Mutating a nanobody against a DUF1795 domain-containing protein

The target was the DUF1795 domain-containing protein from Nonomuraea phyllanthi.

Target sequence: MEKPDFGYAVHVPQGWDESLPDMKISPWETARFGDPADRRHNFTVYRAPTPPIWTASETAERVQARLKATGFGEFQITSAEIDGRAGTRLDGVKRDAGRTWAIRQYFVVAHDVCFTLGFGSFMPEEDDWLFTAMAERFEILALA

Starting nanobody, numbered sequentially along its chain: EVQLVESGGGLVQAGGSLRLSCVASGIDISYFPLAWYRQPPGNERDWVATIAGEETYYADSVKGRFTVSRDNAKNTLYLQMNSLEPEDTATYYCWDAQLKIWGQGTLVTVSS

The predicted pose of the binder on its target:
Amino acid sequence: MEKPDFGYAVHVPQGWDESLPDMKISPWETARFGDPADRRHNFTVYRAPTPPIWTASETAERVQARLKATGFGEFQITSAEIDGRAGTRLDGVKRDAGRTWAIRQYFVVAHDVCFTLGFGSFMPEEDDWLFTAMAERFEILALA
Amino acid sequence: EVQLVESGGGLVQAGGSLRLSCVASGIDISYFPLAWYRQPPGNERDWVATIAGEETYYADSVKGRFTVSRDNAKNTLYLQMNSLEPEDTATYYCWDAQLKIWGQGTLVTVSS
């Protein structure tokens, strides 16, 4: 699935659908994908201008600090490769009433923007292979 | 403790101007998406304006009259409201779009 107006392409599982957020309310959120038959997980692609001094790693650290303020914890920041480019992976969880919401976010800077691949799951161990495969197949399109 | 606190509301005559502030504490708002919403008496909360990075977005009803801006050093979001109309009467709320958190609101009343 290509998003040429945003400069990327994604591969989502068969049967997943796309919801288009209102970019006036959520201006960096370009697409949200999920399985209508199984609400345990989702995938969101963000596209945001990167301030001149923010690397993918610095962006991940700033996002982590804001998530920590809202109750996420157990963070890990590791190196990642997205479409042949150096990037950063942020993992964290929010635990509430016996449920765990796990996030995995990949940050990559290209063409003066930061792409963020945002994965969420209530069953992160079962979804690890899927999120890894989807991140590996993310493509940054060449400027026309 | 994360808080968004609005101020600057009050009573103003039609055609007047007012500047609202939203001070954030417990989080850094620099560059991240923040928005202004308003709730007219007896009505639903309506989107007014968004700032994200250096980009700004406005509802059609306020374009050309309202300006959203941000002072990162003061961790503060602003809404400059000019050419106010009675229809602008509402409680104005600050909203962090990424974290989905609201401020407490500040009342603006525009009299004819």
């Amino acid at each position: 699935m290509e998003k040429p107006d945003f400069g990327y392409a994604v591969h989502v599982p068969q049967g997943w659908d796309e919801s288009l957020p209102d970019m006036k309310i959520s201006p960096w959120e370009t697409a949200r994908f999920g399985d209508p038959a199984d609400r345990r997980h989702n995938f969101t692609v963000y596209r945001a201008p990167t301030p001149p001094i923010w690397t993918a790693s610095e962006t991940a650290e700033r996002v982590q600090a804001r998530l920590k303020a809202t109750g996420f914890g157990e963070f890990q920041i590791t190196s990642a490769e997205i479409d042949g480019r150096a990037g950063t992976r942020l993992d964290g969880v929010k635990r509430d009433a016996g449920r765990t919401w796990a996030i995995r976010q990949y940050f990559v800077v290209a063409h003066d923007v930061c792409f963020t691949l945002g994965f969420g799951s209530f069953m992160p161990e079962e979804d690890d292979w899927l999120f890894t495969a989807m991140a590996e197949r993310f493509e940054i399109l060449a400027l026309a | 403790e994360v808080q968004l606190v609005e101020s600057g509301g009050g009573l103003v005559q039609a055609g007047g101007s007012l500047r609202l502030s939203c001070v954030a504490s417990g989080i850094d708002i620099s560059y991240f998406p923040l928005a202004w919403y308003r709730q007219p008496p007896g009505n639903e909360r309506d989107w007014v304006a968004t700032i994200a990075g250096e980009e700004t977005y406005y509802a059609d009803s306020v374009k050309g009259r309202f300006t959203v801006s941000r002072d990162n050093a003061k961790n503060t979001l602003y809404l400059q409201m000019n050419s106010l109309e009675p229809e602008d009467t509402a409680t104005y709320y600050c909203w962090d779009a990424q974290l989905k958190i609201w401020g407490q609101g500040t009342l603006v009343t525009v009299s004819s």

All structures and outcomes described here were predicted by a structural model, and none was checked by experiment.

1. The first mutant changed nanobody isoleucine 29 to phenylalanine in CDR1 and aspartate 96 to leucine in CDR3. Ile29 had grazed target Arg66, while Asp96 had formed a salt bridge with it. The modelled interaction became far weaker, and the starting nanobody remained the working design. No reliable binding arrangement emerged, perhaps because leucine could not balance the arginine's charge.

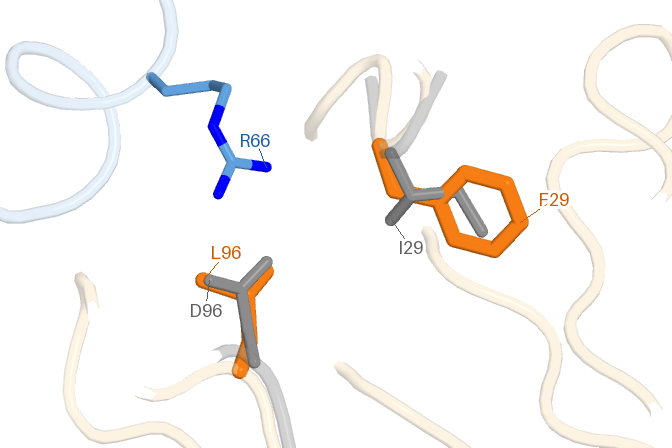
Aspartate 96 to leucine and isoleucine 29 to phenylalanine, overlaid on the earlier pose, with old side chains gray, new ones orange and target Arg66 blue. In every panel, a dashed line is a polar contact in that particular model; some don't hold up in repeat predictions, and the text doesn't count them.

2. Tyrosine 31 to valine in CDR1 was paired with aspartate 96 to tryptophan. Tyr31 had rested against target Pro51 and Trp54, and Asp96 had paired with target Arg66. The predicted interaction weakened sharply, leaving the nanobody's placement uncertain. Losing either the aromatic surface or the negative charge could have been responsible.

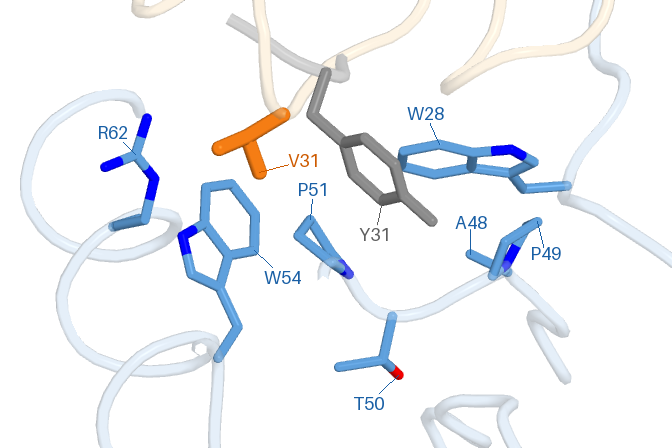
Tyrosine 31 to valine, overlaid near target Pro51 and Trp54.

3. Glycine 26 to leucine and aspartate 28 to tyrosine both altered CDR1. Gly26 had brushed target Ala69; Asp28 had made a salt bridge to target Arg62 and a backbone hydrogen bond to target Arg66. Modelled binding was much weaker. The new contacts could not be established, but a neutral tyrosine was probably a poorer partner for Arg62.

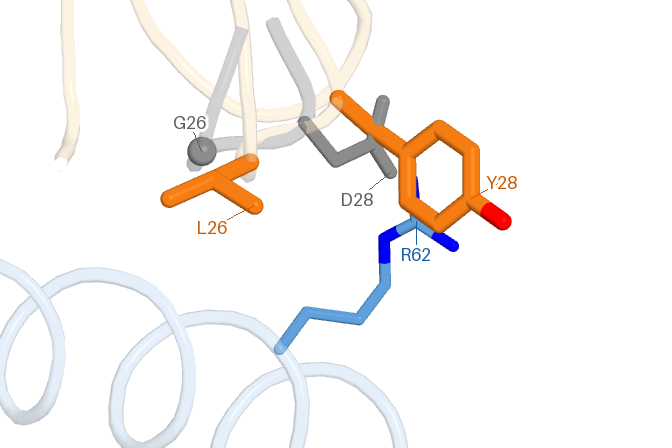
Aspartate 28 to tyrosine and glycine 26 to leucine, overlaid with target Arg62.

4. Glycine 26 to leucine was next combined with tyrosine 31 to histidine. Gly26 had just reached target Ala69, and Tyr31 had lain against target Pro51 and Trp54. The computed interaction grew far weaker, with no dependable structure. Histidine may have been too small and polar for those rings, or the loop may have needed glycine's backbone freedom.

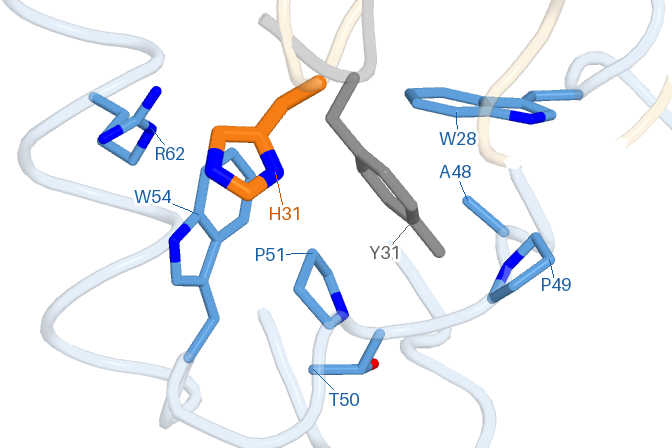
Tyrosine 31 to histidine, superimposed beside target Pro51 and Trp54.

5. Phenylalanine 32 to threonine in CDR1 accompanied alanine 52 to leucine in CDR2. Phe32 had nestled among target Trp54, Arg62, Val63 and Arg66, and Ala52 against target Pro27 and Trp28. Predicted binding weakened greatly, and the complex was poorly defined. Threonine may have left a hollow, while leucine may have crowded the target loop.

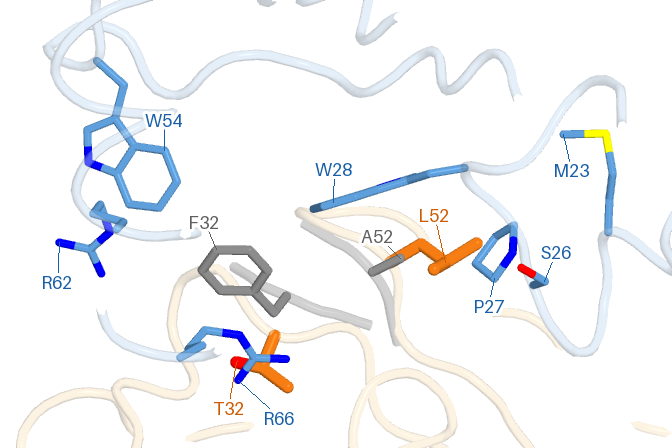
Phenylalanine 32 to threonine and alanine 52 to leucine, overlaid among target Pro27, Trp28, Trp54, Arg62 and Arg66.

6. Leucine 34 to tyrosine in CDR1 was paired with glycine 53 to tyrosine in CDR2. Leu34 had made no consistent target contact, and Gly53 had only skimmed target Trp28. The modelled interaction became stronger, and this mutant became the working design. Tyr34 hydrogen-bonded to target Arg66 and Tyr53 lay against target Pro49 and Pro51, although nanobody Phe32 lost contact with target Trp54. Aromatic rings fit well against prolines, so the added packing, the hydrogen bond or both may have helped.

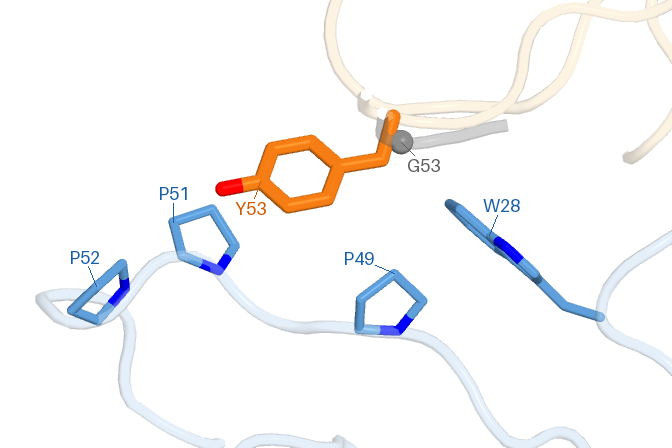
Glycine 53 to tyrosine, with target Trp28, Pro49, Pro51 and Pro52.

7. Proline 33 to valine in CDR1 came with leucine 99 to phenylalanine in CDR3. Pro33 had fitted against target Pro27 and Trp28, and Leu99 against the target's helical Arg66 and Thr70. The result was a much weaker modelled interaction of uncertain geometry. Valine may have loosened a loop shaped by proline, or phenylalanine may have fitted the helix poorly.

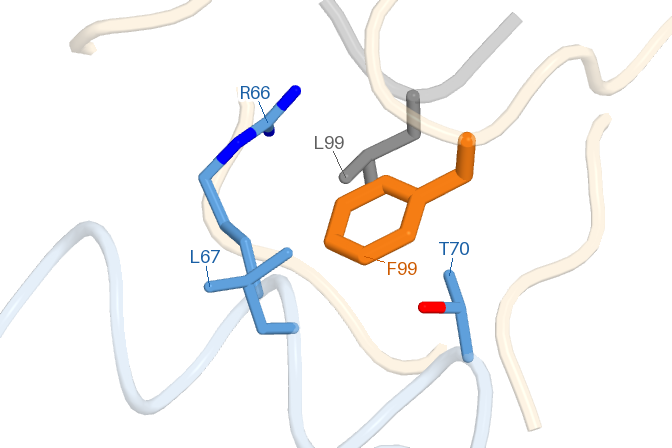
Leucine 99 to phenylalanine, overlaid beside target Arg66, Leu67 and Thr70.

8. The next mutations were tyrosine 53 to serine and leucine 99 to asparagine. Tyr53 had covered target Pro49 and Pro51, while Leu99 had touched target Arg66 and Thr70. Computed binding became far weaker, and the nanobody could not be placed reliably. Both replacements removed nonpolar surface, a plausible cause.

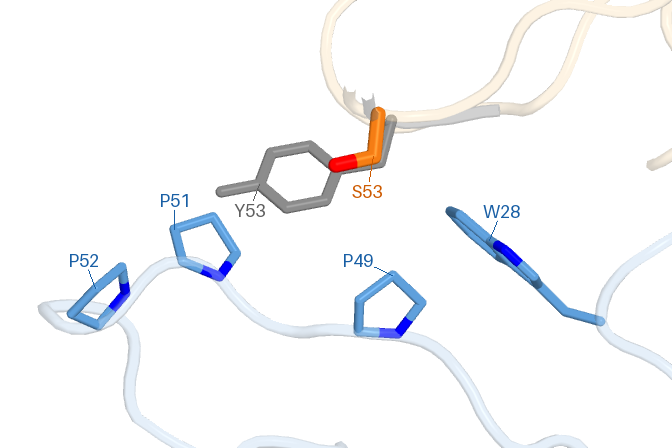
Tyrosine 53 to serine, superimposed near target Pro49 and Pro51.

9. Phenylalanine 32 to leucine was combined with glutamine 98 to tyrosine in CDR3. Phe32 had contacted target Arg62, Val63 and Arg66, and Gln98 had hydrogen-bonded to that same Arg66. The predicted interaction weakened steeply, yielding no trustworthy contacts. Leucine may have covered the helix less fully, or tyrosine may have disturbed the arginine's surroundings.

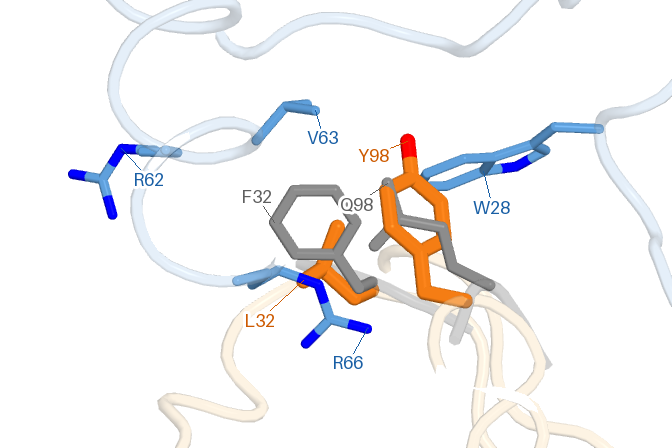
Glutamine 98 to tyrosine and phenylalanine 32 to leucine, overlaid with target Trp28, Arg62, Val63 and Arg66.

10. This mutant changed tyrosine 31 to phenylalanine and tyrosine 34 to lysine. Tyr31 had touched target Trp28, Pro51 and Trp54 and hydrogen-bonded to the backbone of target Pro49; Tyr34 had bonded to target Arg66. The modelled interaction was far weaker, without a settled arrangement. Phenylalanine lacked the hydrogen-bonding hydroxyl, and lysine may have repelled the arginine, but their effects could not be separated.

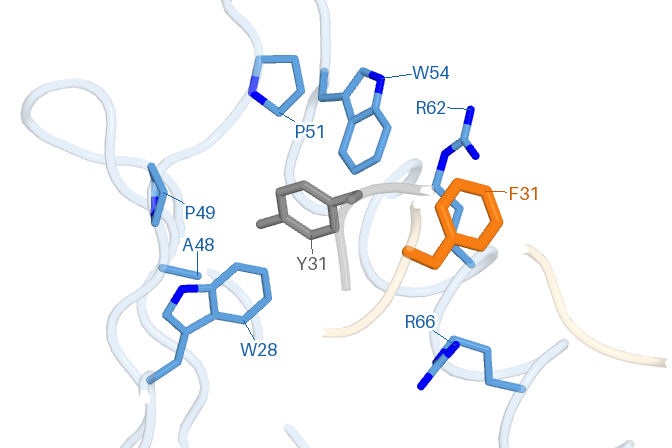
Tyrosine 31 to phenylalanine, overlaid among target Trp28, Pro49, Pro51 and Trp54.

11. Proline 33 to phenylalanine accompanied leucine 99 to tyrosine. Pro33 had met target Pro27 and Trp28, and Leu99 had met target Arg66 and Thr70. A large weakening of predicted binding followed. No clear pose emerged, possibly because one or both sites lacked room for an aromatic ring.

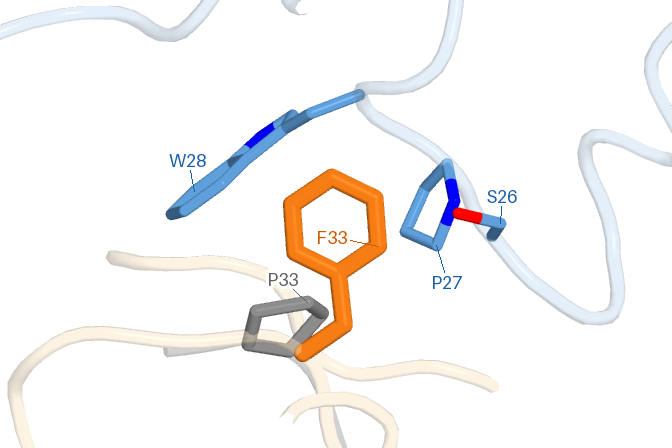
Proline 33 to phenylalanine, superimposed beside target Ser26, Pro27 and Trp28.

12. Tyrosine 31 to arginine was paired with proline 33 to tyrosine. Tyr31 had engaged target Trp28, Pro51, Trp54 and the Pro49 backbone, while Pro33 had adjoined target Pro27 and Trp28. The computed interaction became much weaker and its structure unreliable. A positive charge near target Arg62, or extra bulk replacing the proline, could have been the cause.

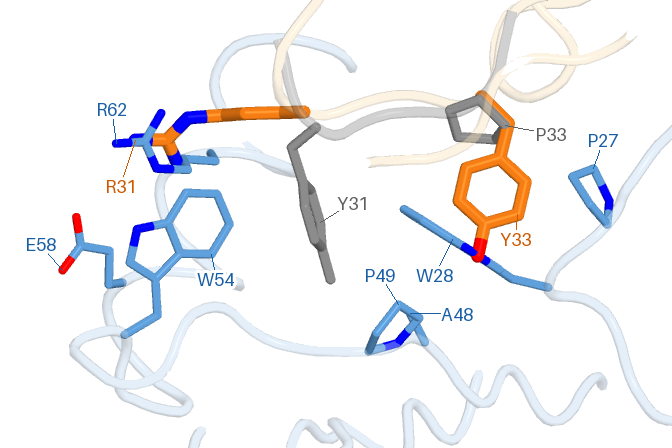
Tyrosine 31 to arginine and proline 33 to tyrosine, overlaid with target Pro27, Trp28, Trp54 and Arg62.

13. Lysine 100 to arginine and isoleucine 101 to valine altered CDR3. The old residues had lightly touched target Ser26 and Thr70, respectively. Modelled binding grew far weaker, with no dependable placement. Such marginal contacts did not explain so large an effect from conservative mutations.

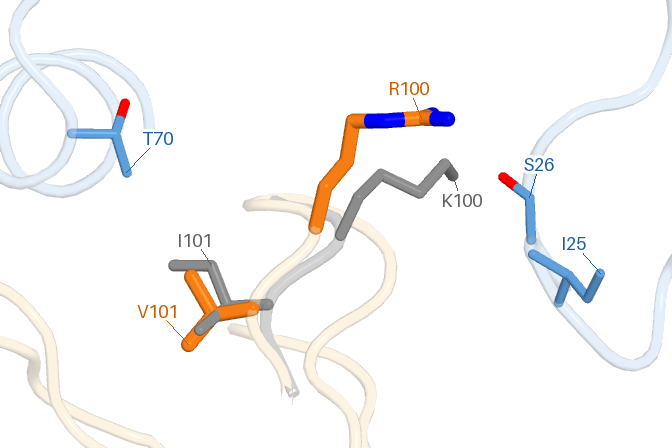
Lysine 100 to arginine and isoleucine 101 to valine, overlaid near target Ile25, Ser26 and Thr70.

14. Threonine 50 to serine and glutamate 54 to arginine altered CDR2. Thr50 had leaned on target Pro27, whereas Glu54 had no lasting target contact. The predicted interaction strengthened, and both mutations entered the working design. Ser50 touched target Trp28, and Arg54 had no steady partner. Nanobody Tyr37 hydrogen-bonded to the backbone of target Ile25, Phe32 regained target Trp54, and Ala52 reached target Pro49. Meanwhile, nanobody Tyr31 lost target Trp28 and Pro49, and Pro33 lost target Pro27. The gain may have come from this wider resettling.

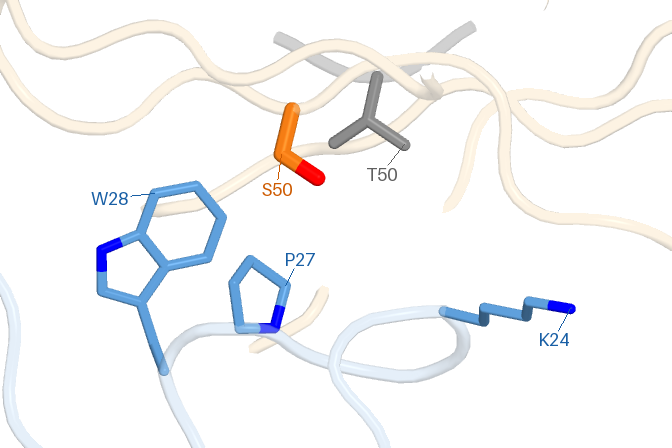
Threonine 50 to serine, with target Lys24, Pro27 and Trp28.

15. Isoleucine 29 to glutamine was combined with alanine 97 to valine in CDR3. Ile29 had grazed target Arg66, and Ala97 had brushed target Ser26 and Tyr46. A stronger modelled interaction made this the working design. Gln29 remained peripheral, but Val97 pressed against target Ser26 and Pro27, plausibly filling a gap. Nanobody Pro33 regained target Pro27, Glu55 hydrogen-bonded to target Trp28, and Ser50 left that tryptophan and bonded to the backbone of target Lys24. Nanobody Tyr34 and Tyr37 lost their hydrogen bonds to the target, suggesting that these were dispensable.

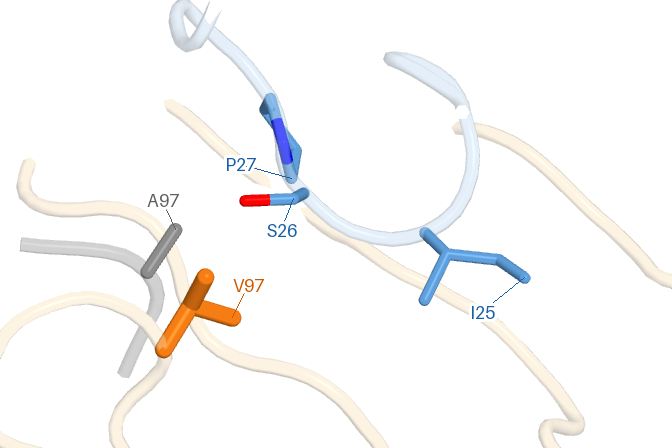
Alanine 97 to valine, with target Ile25, Ser26 and Pro27.

16. Tyrosine 53 to glycine and valine 97 to alanine restored the starting residues at these positions. Tyr53 had spanned target Pro49, Thr50 and Pro51, and Val97 had met target Ser26 and Pro27. Predicted binding became weaker, so the working design stood. Gly53 merely skimmed target Trp28, and Ala97 target Ile25 and Pro27. Nanobody Tyr31, Ser50 and Glu55 also lost contacts. Renewed hydrogen bonds from Tyr34 and Gln98 to target Arg66 apparently could not offset the lost packing.

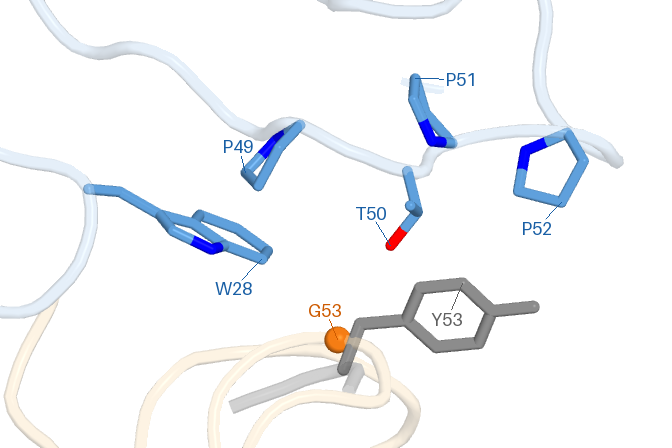
Tyrosine 53 to glycine, with target Trp28, Pro49, Thr50 and Pro51.

17. Serine 50 to asparagine came with leucine 99 to methionine. Ser50 had touched target Pro27 and bonded to the backbone of target Lys24; Leu99 had rested on target Arg66 and Thr70. The modelled interaction was essentially unchanged, and neither mutation was kept. Both new residues preserved those contacts, with Asn50 adding a bond to the backbone of target Ile25 and Met99 reaching target Leu67. Gains there and at nanobody Ile27 and Tyr31 were perhaps balanced by losses at nanobody Phe32, Tyr57 and Val97.

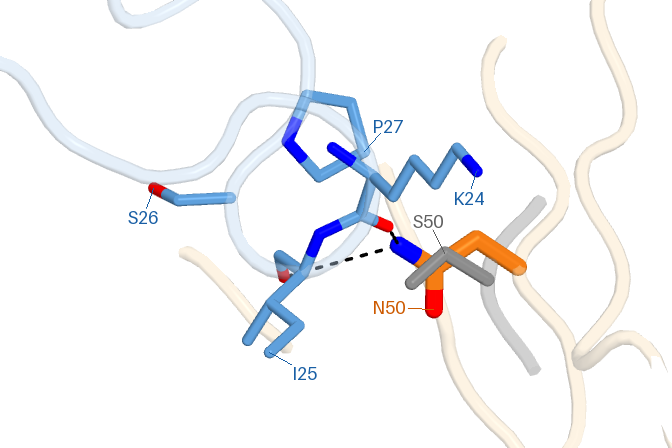
Serine 50 to asparagine, with target Lys24, Ile25, Ser26 and Pro27.

The best design was mutant 15, whose predicted interaction was far stronger than the starting nanobody's and whose interface was modelled with confidence. It carried the new residues Gln29, Tyr34, Ser50, Tyr53, Arg54 and Val97.

Final sequence: EVQLVESGGGLVQAGGSLRLSCVASGIDQSYFPYAWYRQPPGNERDWVASIAYRETYYADSVKGRFTVSRDNAKNTLYLQMNSLEPEDTATYYCWDVQLKIWGQGTLVTVSS

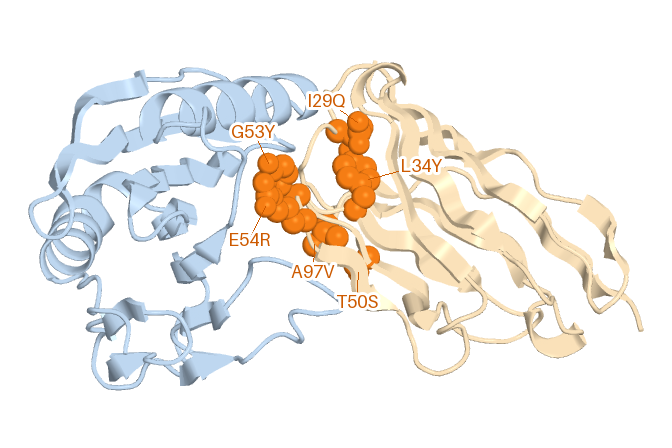
The whole final complex, with the target pale blue, the nanobody pale orange and side chains that differ from the start as orange spheres.

Because mutations came in pairs, preferences at single positions remained inferences. Along the target helix, the predictions favored acidic nanobody residues at 28 and 96 facing target Arg62 and Arg66, an aromatic ring at 32, and a nonaromatic hydrophobic chain, leucine or methionine, at 99. Against the target's proline-rich loop from Pro49 to Trp54, they favored tyrosines at nanobody positions 31 and 53. Against the target loop from Lys24 to Trp28, they favored compact nanobody residues: proline at 33, alanine at 52, valine at 97 and a small hydrogen-bonding side chain at 50. They disfavored mutants that removed the acids, replaced the interface aromatics or put bulky residues at 33 or 52. Overall, the predictions favored preserving the established core while adding packing where the nanobody had only brushed the target.